# Fitting an antibody to a Mop domain-containing protein

The binder, an antibody Fv, covers a patch of strands and a connecting loop on a Mop domain-containing protein. This surface mixes charged, polar and nonpolar side chains.

Target sequence: MSQVPDASGVQIGAAAQALGVSVDTLRRWERDGRITFDRVGNRRSLPAAELARLLRERGTNTRSSARNRLTGVVVAVQRDGVMAQVDLACGPFRIVSLMSREAVDELDLKPGDTATASVKATTVVVERSG

Starting design: VH: QVQLQESGPGLVKPSETLSLTCTVSGFSITGYYWHWVRQAPGKGLEWLGVIHPYGDTNYNTPFTSRLTISVDTSKNQFSLKLSSVTAADTAVYYCARQLVMALDHWGQGTLVTVSS VL: EIVLTQSPDFQSVTPKEKVTITCRASQSVGSILHWYQQKPDQSPKLLIKHASYLDSGIPSRFSGSGSGTDFTLTINSLEAEDAATYYCQQNASSPSTFGQGTKLEIK

Predicted complex (target, then binder):
């Protein structure tokens, strides 16, 4: 029983937080033709794929200073009978977490939500890049 | 009923490009990770790479310069291209679906022989 | 790269006996360790996911245990159809890797 993520939109407030900009900046970007919002009901919604594109193109300029905490947007959630996989877009990086199914259900995570990956220092492996 | 089927030429000449397609039946290709794994005759399984549903790829280190994995959602297919092949690339090639980190469905495999 | 080392490489076994296969990872993989069965001339088939959870349709004589670096696949009462090669796989770290395989044959 996999759950295939929908290409749902991200509300303008959450998109602004993920990109590290103000809501007014995103409205200005729309006026300038740099992004396109959909309307869902009365709200502006940024397609998740468009948000992922913007994060890749601009690189992350996150204001988070917390050690080993990475704020991003949920881009996929998969479940089986016992576990779940959660994918986050954190700037140009993709972060993947394996969690219990119950934990993901309790957090009520969906594609488009803002979430933070927290990584214990002891599990971070550093390798020379070249 | 989920089915994966590899297709492509069974014989490829050295220095040319090996090209395979995995056709997915019974469900949509979107929303999953898709892997290529190969097995040289009499040998074990070798992971080649993966494509994420939103386009990211990761390739095994020896293949970084030669391997391309891509998805065609309109045909419900994903593909492998391996350039500059040698006899060492002779193997059975498998496509596989990832669900929650595990490879839960595999194709039948297709033998590709690299020979003059 | 995380190297998975299986033991034994080969084992000839009698039906109804208990078989134990181990997989040791060079670095911790948590529980992101899976077991596959490959019968001659067939593709691999997922048996155990997340170290210890049987995939749907897998007989209960198969079980898995372990976490971190040391993992075990157990067949509690071997059937003739279990003659195959068994692989562990980690998918915790890119590149994903497989163990070298354990071949079981029937005496």
């Amino acid at each position: 029983m996999s759950q295939v993520p929908d290409a749902s939109g991200v509300q303008i407030g959450a998109a602004a937080q993920a990109l590290g900009v103000s809501v007014d900046t995103l409205r200005r970007w729309e006026r300038d033709g740099r992004i396109t919002f959909d309307r869902v009901g009365n709200r502006r919604s940024l397609p998740a794929a468009e948000l992922a594109r913007l994060l890749r193109e601009r690189g992350t300029n996150t204001r988070s200073s917390a050690r080993n905490r990475l704020t991003g947007v949920v881009v996929a959630v998969q479940r089986d009978g016992v576990m779940a996989q959660v994918d986050l877009a954190c700037g140009p990086f993709r972060i993947v977490s394996l969690m219990s199914r119950e934990a993901v259900d309790e957090l009520d995570l969906k594609p488009g939500d803002t979430a933070t990956a927290s990584v214990k220092a002891t599990t971070v492996v550093v390798e020379r890049s070249g | 009923q989920v089915q994966l089927q590899e297709s492509g030429p069974g014989l490829v000449k050295p220095s040319e490009t090996l090209s395979l397609t995995c056709t997915v039946s019974g469900f949509s290709i979107t929303g999953y990770y898709w892997h290529w794994v190969r097995q040289a005759p009499g040998k074990g399984l070798e992971w080649l790479g993966v494509i994420h549903p939103y386009g990211d790829t990761n390739y095994n280190t020896p293949f970084t310069s030669r391997l391309t994995i891509s998805v065609d959602t309109s045909k419900n297919q994903f593909s492998l291209k391996l350039s500059s092949v040698t006899a060492a690339d002779t193997a059975v090639y498998y496509c596989a679906r990832q669900l929650v980190m595990a490879l839960d469905h595999w194709g039948q495999g297709t033998l590709v022989t690299v020979s003059s | 790269e995380i190297v998975l080392t299986q033991s034994p490489d080969f084992q000839s076994v009698t039906p109804k006996e208990k078989v134990t296969i181990t997989c040791r990872a060079s670095q911790s993989v948590g529980s992101i360790l899976h077991w596959y069965q490959q019968k001659p001339d067939q593709s691999p088939k997922l048996l155990i996911k997340h170290a210890s959870y049987l995939d749907s349709g897998i007989p209960s004589r198969f079980s898995g245990s372990g976490s971190g670096t040391d993992f075990t696949l157990t067949i509690n009462s071997l059937e003739a159809e279990d003659a195959a090669t068994y692989y562990c796989q980690q998918n915790a770290s890119s590149p994903s890797t497989f163990g070298q395989g354990t071949k079981l044959e029937i005496k």

All structures and outcomes here come from computation, not from measurement. Residues are numbered sequentially along each chain, not by an antibody scheme. Each mutant is built on and compared with the template, the best design so far.

## Heavy CDR3 and light CDR2

What is the net effect on binding of heavy Y32R+R97Y+Q98V? Heavy Y32 grazes target Q78, heavy R97 makes no lasting contact, and heavy Q98 hydrogen-bonds to target Q85.

Prediction: A large net loss. The mutant cannot be placed reliably on the target, so contacts do not reveal which swap is responsible.

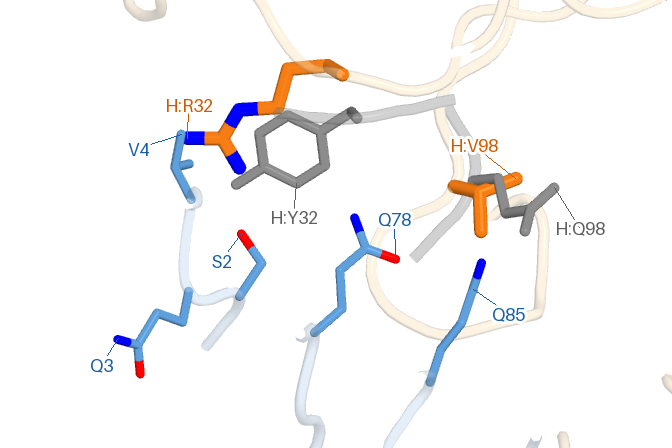
Heavy Y32R+Q98V laid onto the template's pose near target Q78 and Q85, with old side chains gray, new ones orange and target residues blue. In every panel, a dashed line is a polar contact in that particular model; the text counts only contacts that most of the models share.

Is binding tighter or looser after heavy V100Q + light H50L? Heavy V100 nestles against target Q78, R79, D80, M83 and A84, with a backbone hydrogen bond to Q78. Light H50 hydrogen-bonds to target D80 and touches M83.

Prediction: Much looser. No dependable pose emerges. Glutamine may be too long and polar for valine's niche, and leucine cannot supply histidine's hydrogen bond.

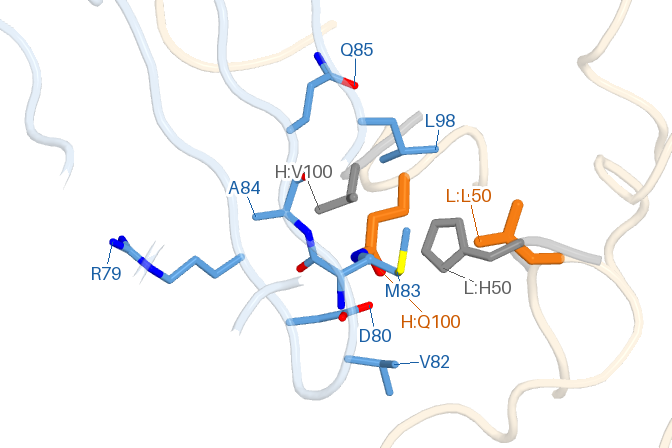
Heavy V100Q + light H50L with target R79, D80, M83 and A84.

Would heavy L99Y + light H50I bind less well than the template? Heavy L99 rests on target Q78, while light H50 meets target D80 and M83.

Prediction: Yes, less well. The tyrosine spans target Q78 to D80 and hydrogen-bonds to the R79 backbone, and the isoleucine touches target M83 and L98. Losing the hydrogen bond to target D80 may outweigh these additions.

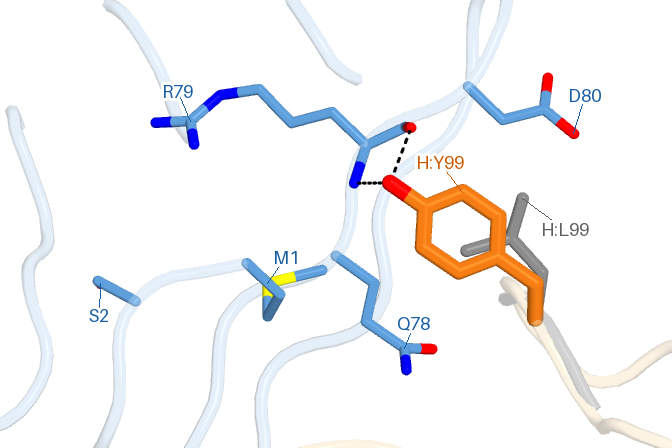
Heavy L99Y with target Q78, R79 and D80.

What binding outcome is expected for light Q27F+K49Y+H50L? Light Q27 brushes target V125, while target D80 takes a salt bridge from light K49, a framework residue, and a hydrogen bond from light H50.

Prediction: Likely severely impaired. The pose is uncertain, but removing both polar partners of target D80 is a plausible cause.

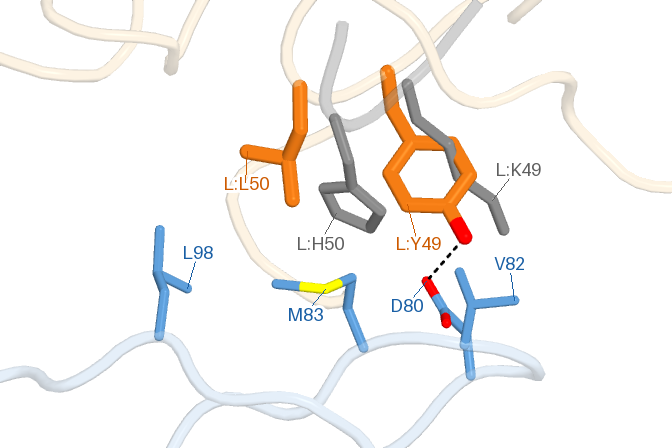
Light K49Y+H50L with target D80, V82, M83 and L98.

## The strand face around target Q85

Does heavy Q98A + light S94D enhance binding? Heavy Q98 hydrogen-bonds to target Q85, and light S94, in CDR3, has no stable contact.

Prediction: Yes, it enhances binding, and this mutant becomes the template. Heavy A98 only skims target Q78, and light D94 finds no steady partner. Heavy Y33 also loses its hydrogen bond to target Q85, and heavy Y54 lets go of target V75. The contacts do not explain the gain.

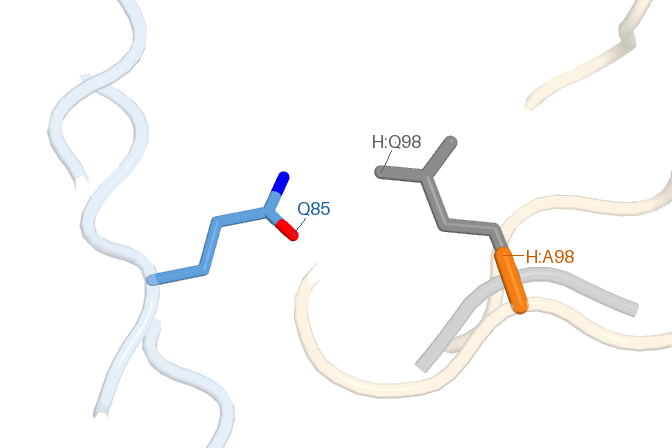
Heavy Q98A with target Q85.

Does binding get worse or better with heavy P53T+D56R+M101R? In heavy CDR2, P53 has no regular contact and D56 forms a salt bridge with target R94. Heavy M101 lies against target Q85 and L98, its backbone hydrogen-bonded to Q85.

Prediction: Worse, most likely. Heavy T53 adds no contact, and heavy R101 keeps only target L98. Heavy R56 sits against target R94, so repulsion probably replaces attraction there.

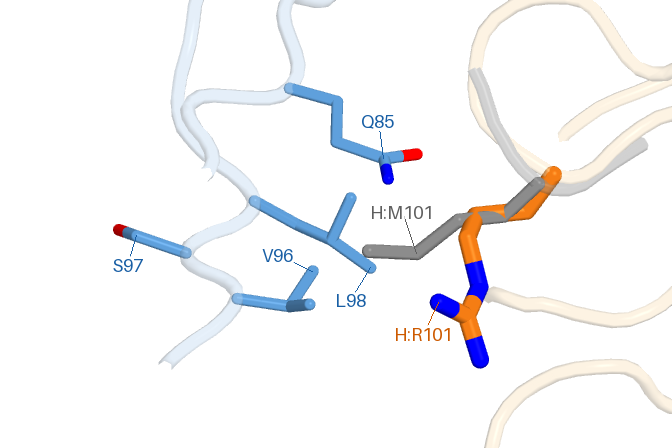
Heavy M101R with target Q85, V96 and L98.

What net effect does heavy Y33G+V100E have on binding? Heavy Y33, in CDR1, leans on and hydrogen-bonds to target D87. Heavy V100 fills its niche beside target D80 and M83.

Prediction: A large net loss. The mutant finds no convincing placement. Glycine removes the ring and its hydroxyl, while glutamate may bury a negative charge beside target D80.

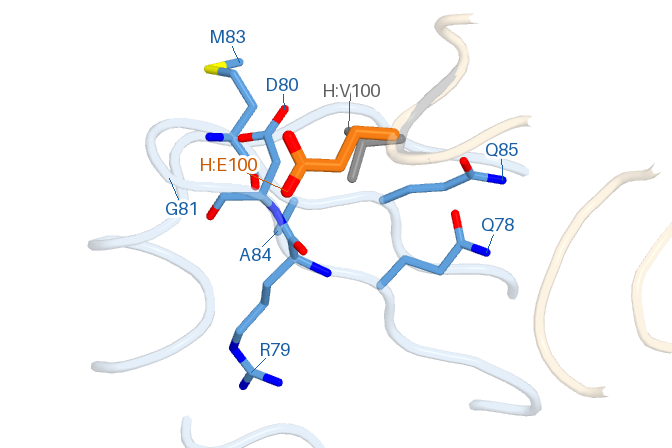
Heavy V100E laid onto the template's pose among target Q78, D80, M83 and Q85.

Is binding tighter or looser after heavy A98D+M101R + light D55E? Heavy A98 skims target Q78, heavy M101 meets target Q85 and L98, and light D55, in CDR2, has no lasting contact.

Prediction: Much looser. Heavy D98 and light E55 gain no contacts, and heavy R101 retains only target L98. Target Q78 also loses its hydrogen bond with the heavy G31 backbone and its packing with heavy L99. The new charges may unsettle heavy CDR3.

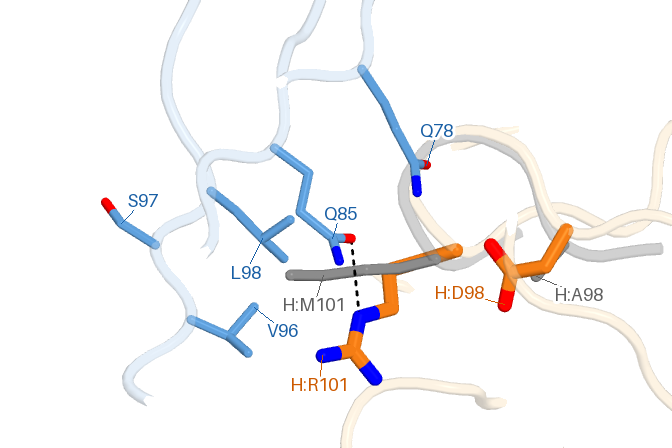
Heavy A98D+M101R with target Q78, Q85 and L98.

Would heavy Y33E+M101E bind less well than the template? The tyrosine engages target D87, and the methionine covers target Q85 and L98.

Prediction: Yes, far less well. No trustworthy pose results. One glutamate would face acidic target D87 and the other nonpolar target L98, both probably poor matches.

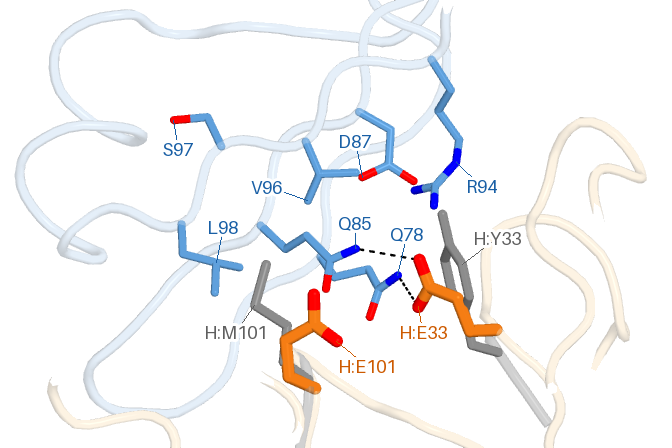
Heavy Y33E+M101E with target Q85, D87, R94 and L98.

## Around target D87 and R94

What is the expected binding outcome of heavy D56Y+M101R? Heavy D56 pairs with the charge of target R94, and heavy M101 contacts target Q85 and L98.

Prediction: Likely improved, and both swaps enter the template. The pose shifts, with heavy Y56 lying against target R94. Heavy R101 hydrogen-bonds to target Q85 and touches L98, though it nears the like charge of target R94. Heavy Y54 gains packing with target V75 and A76 and a hydrogen bond to D87. Since heavy M101R also appears in mutants that fare worse, its value probably depends on its neighbours and the pose.

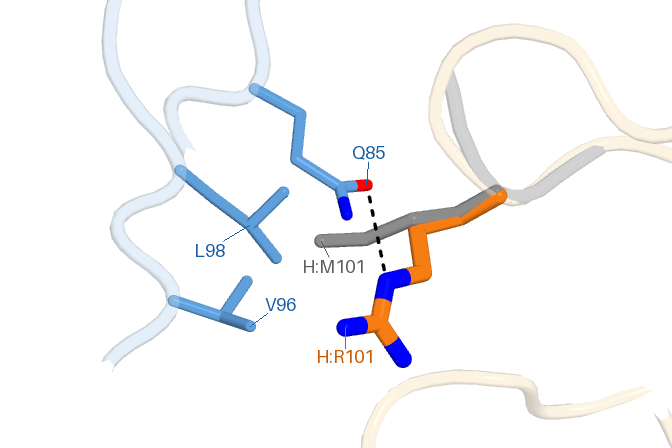
Heavy M101R with target Q85, V96 and L98, the old binder laid onto the new pose.

Does heavy T30S+Y56D enhance binding? Heavy T30, in CDR1, has no steady partner, and heavy Y56 rests on target R94.

Prediction: No, it greatly reduces binding. Heavy S30 stays unengaged. Heavy D56 restores the salt bridge, yet heavy Y54 loses target A76 and D87. A ring at heavy 56 seems to support this pose better than an opposite charge, although that swap is not tested alone.

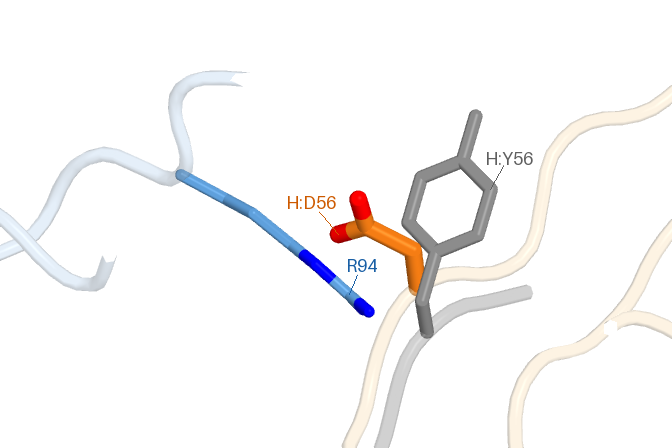
Heavy Y56D with target R94.

Does binding get worse or better with heavy Y33W+L99W + light H50Q? Heavy Y33 now hydrogen-bonds to target D87 and R94, and heavy L99 touches target Q78 and D80. Light H50 hydrogen-bonds to target D80 and contacts V82 and M83.

Prediction: Far worse, most likely. The binder has no reliable pose. Two tryptophans may crowd the interface, and the tyrosine hydroxyl is gone.

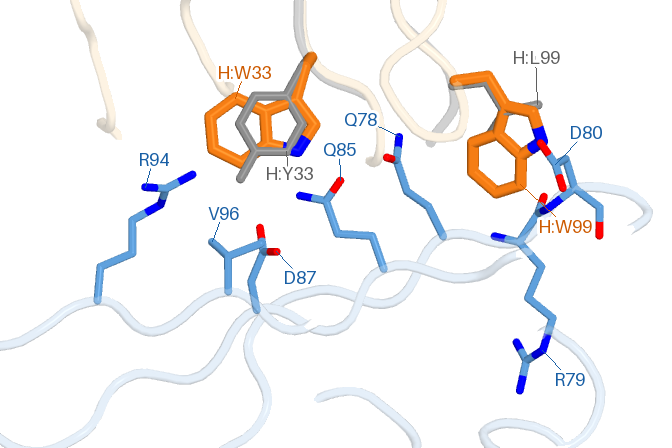
Heavy Y33W+L99W laid onto the template's pose near target Q78, D80, D87 and R94.

What is the net effect on binding of heavy Y56F + light S31M+P95H? Heavy Y56 lies against target R94. Light S31, in CDR1, grazes target M83, and light P95, in CDR3, makes no stable contact.

Prediction: A net gain, making this the template. Heavy F56 still covers target R94, suggesting the hydroxyl is dispensable. Neither new light residue holds the target, and light I32 loses target M83, but light D94 gains a salt bridge to target R94. The neighbouring proline's removal may allow this, though no swap is isolated.

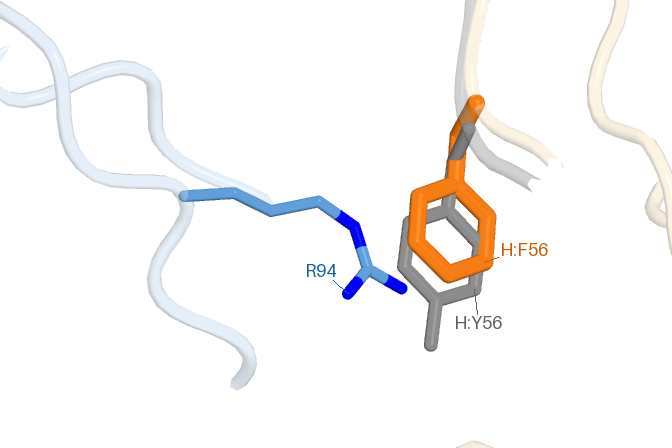
Heavy Y56F with target R94.

Is binding tighter or looser after heavy Y32T+Y33R? Heavy Y32 brushes target Q78, and heavy Y33 hydrogen-bonds to target D87 and R94.

Prediction: Much looser. Heavy T32 hydrogen-bonds to target Q78 and heavy R33 forms a salt bridge with target D87, but heavy Y54 loses target A76 and heavy L99 loses target D80. Arginine probably cannot serve both an acidic and a basic partner as tyrosine does.

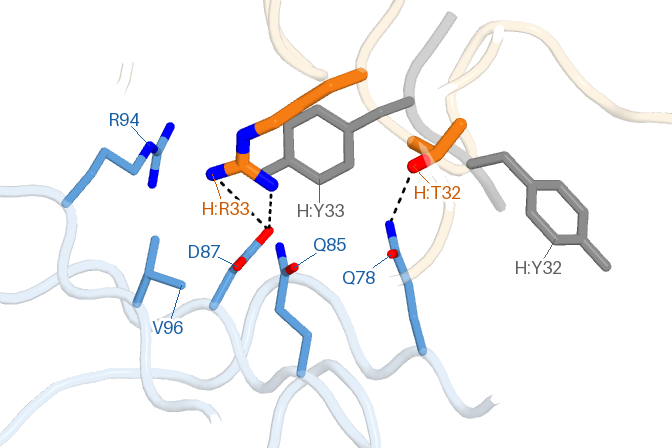
Heavy Y32T+Y33R with target Q78, Q85, D87 and R94.

## The whole interface

The best design carries heavy D56F+Q98A+M101R and light S31M+S94D+P95H. It is predicted to bind far better than the starting design, with a confidently modelled interface.

Final design: VH: QVQLQESGPGLVKPSETLSLTCTVSGFSITGYYWHWVRQAPGKGLEWLGVIHPYGFTNYNTPFTSRLTISVDTSKNQFSLKLSSVTAADTAVYYCARALVRALDHWGQGTLVTVSS VL: EIVLTQSPDFQSVTPKEKVTITCRASQSVGMILHWYQQKPDQSPKLLIKHASYLDSGIPSRFSGSGSGTDFTLTINSLEAEDAATYYCQQNASDHSTFGQGTKLEIK

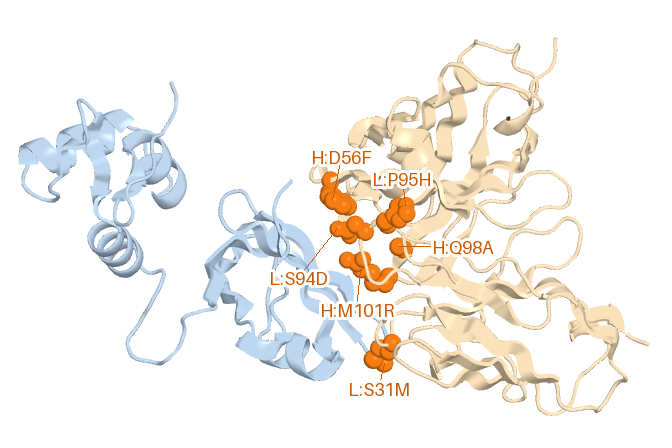
The final complex, with the target pale blue, the binder pale orange and side chains that differ from the start as orange spheres.

The predictions favor a compact nonpolar valine at heavy 100, in the niche by target Q78 and M83, with leucine beside it at heavy 99. They favor polar partners for target D80, supplied by light K49 and H50, while light I32 and Y53 cover target L98 and V82. Around target D87 and R94, they prefer tyrosine at heavy 33, an aromatic ring at heavy 56 and possibly an acid at light 94. Alanine suits heavy 98, and arginine at heavy 101, facing target Q85, is favored only alongside the ring at heavy 56.

Because the swaps come in groups, the warnings are tentative: avoid long polar side chains at heavy 100, replacing heavy Y33 or light H50, and trading aromatic packing for a salt bridge merely because the charges match.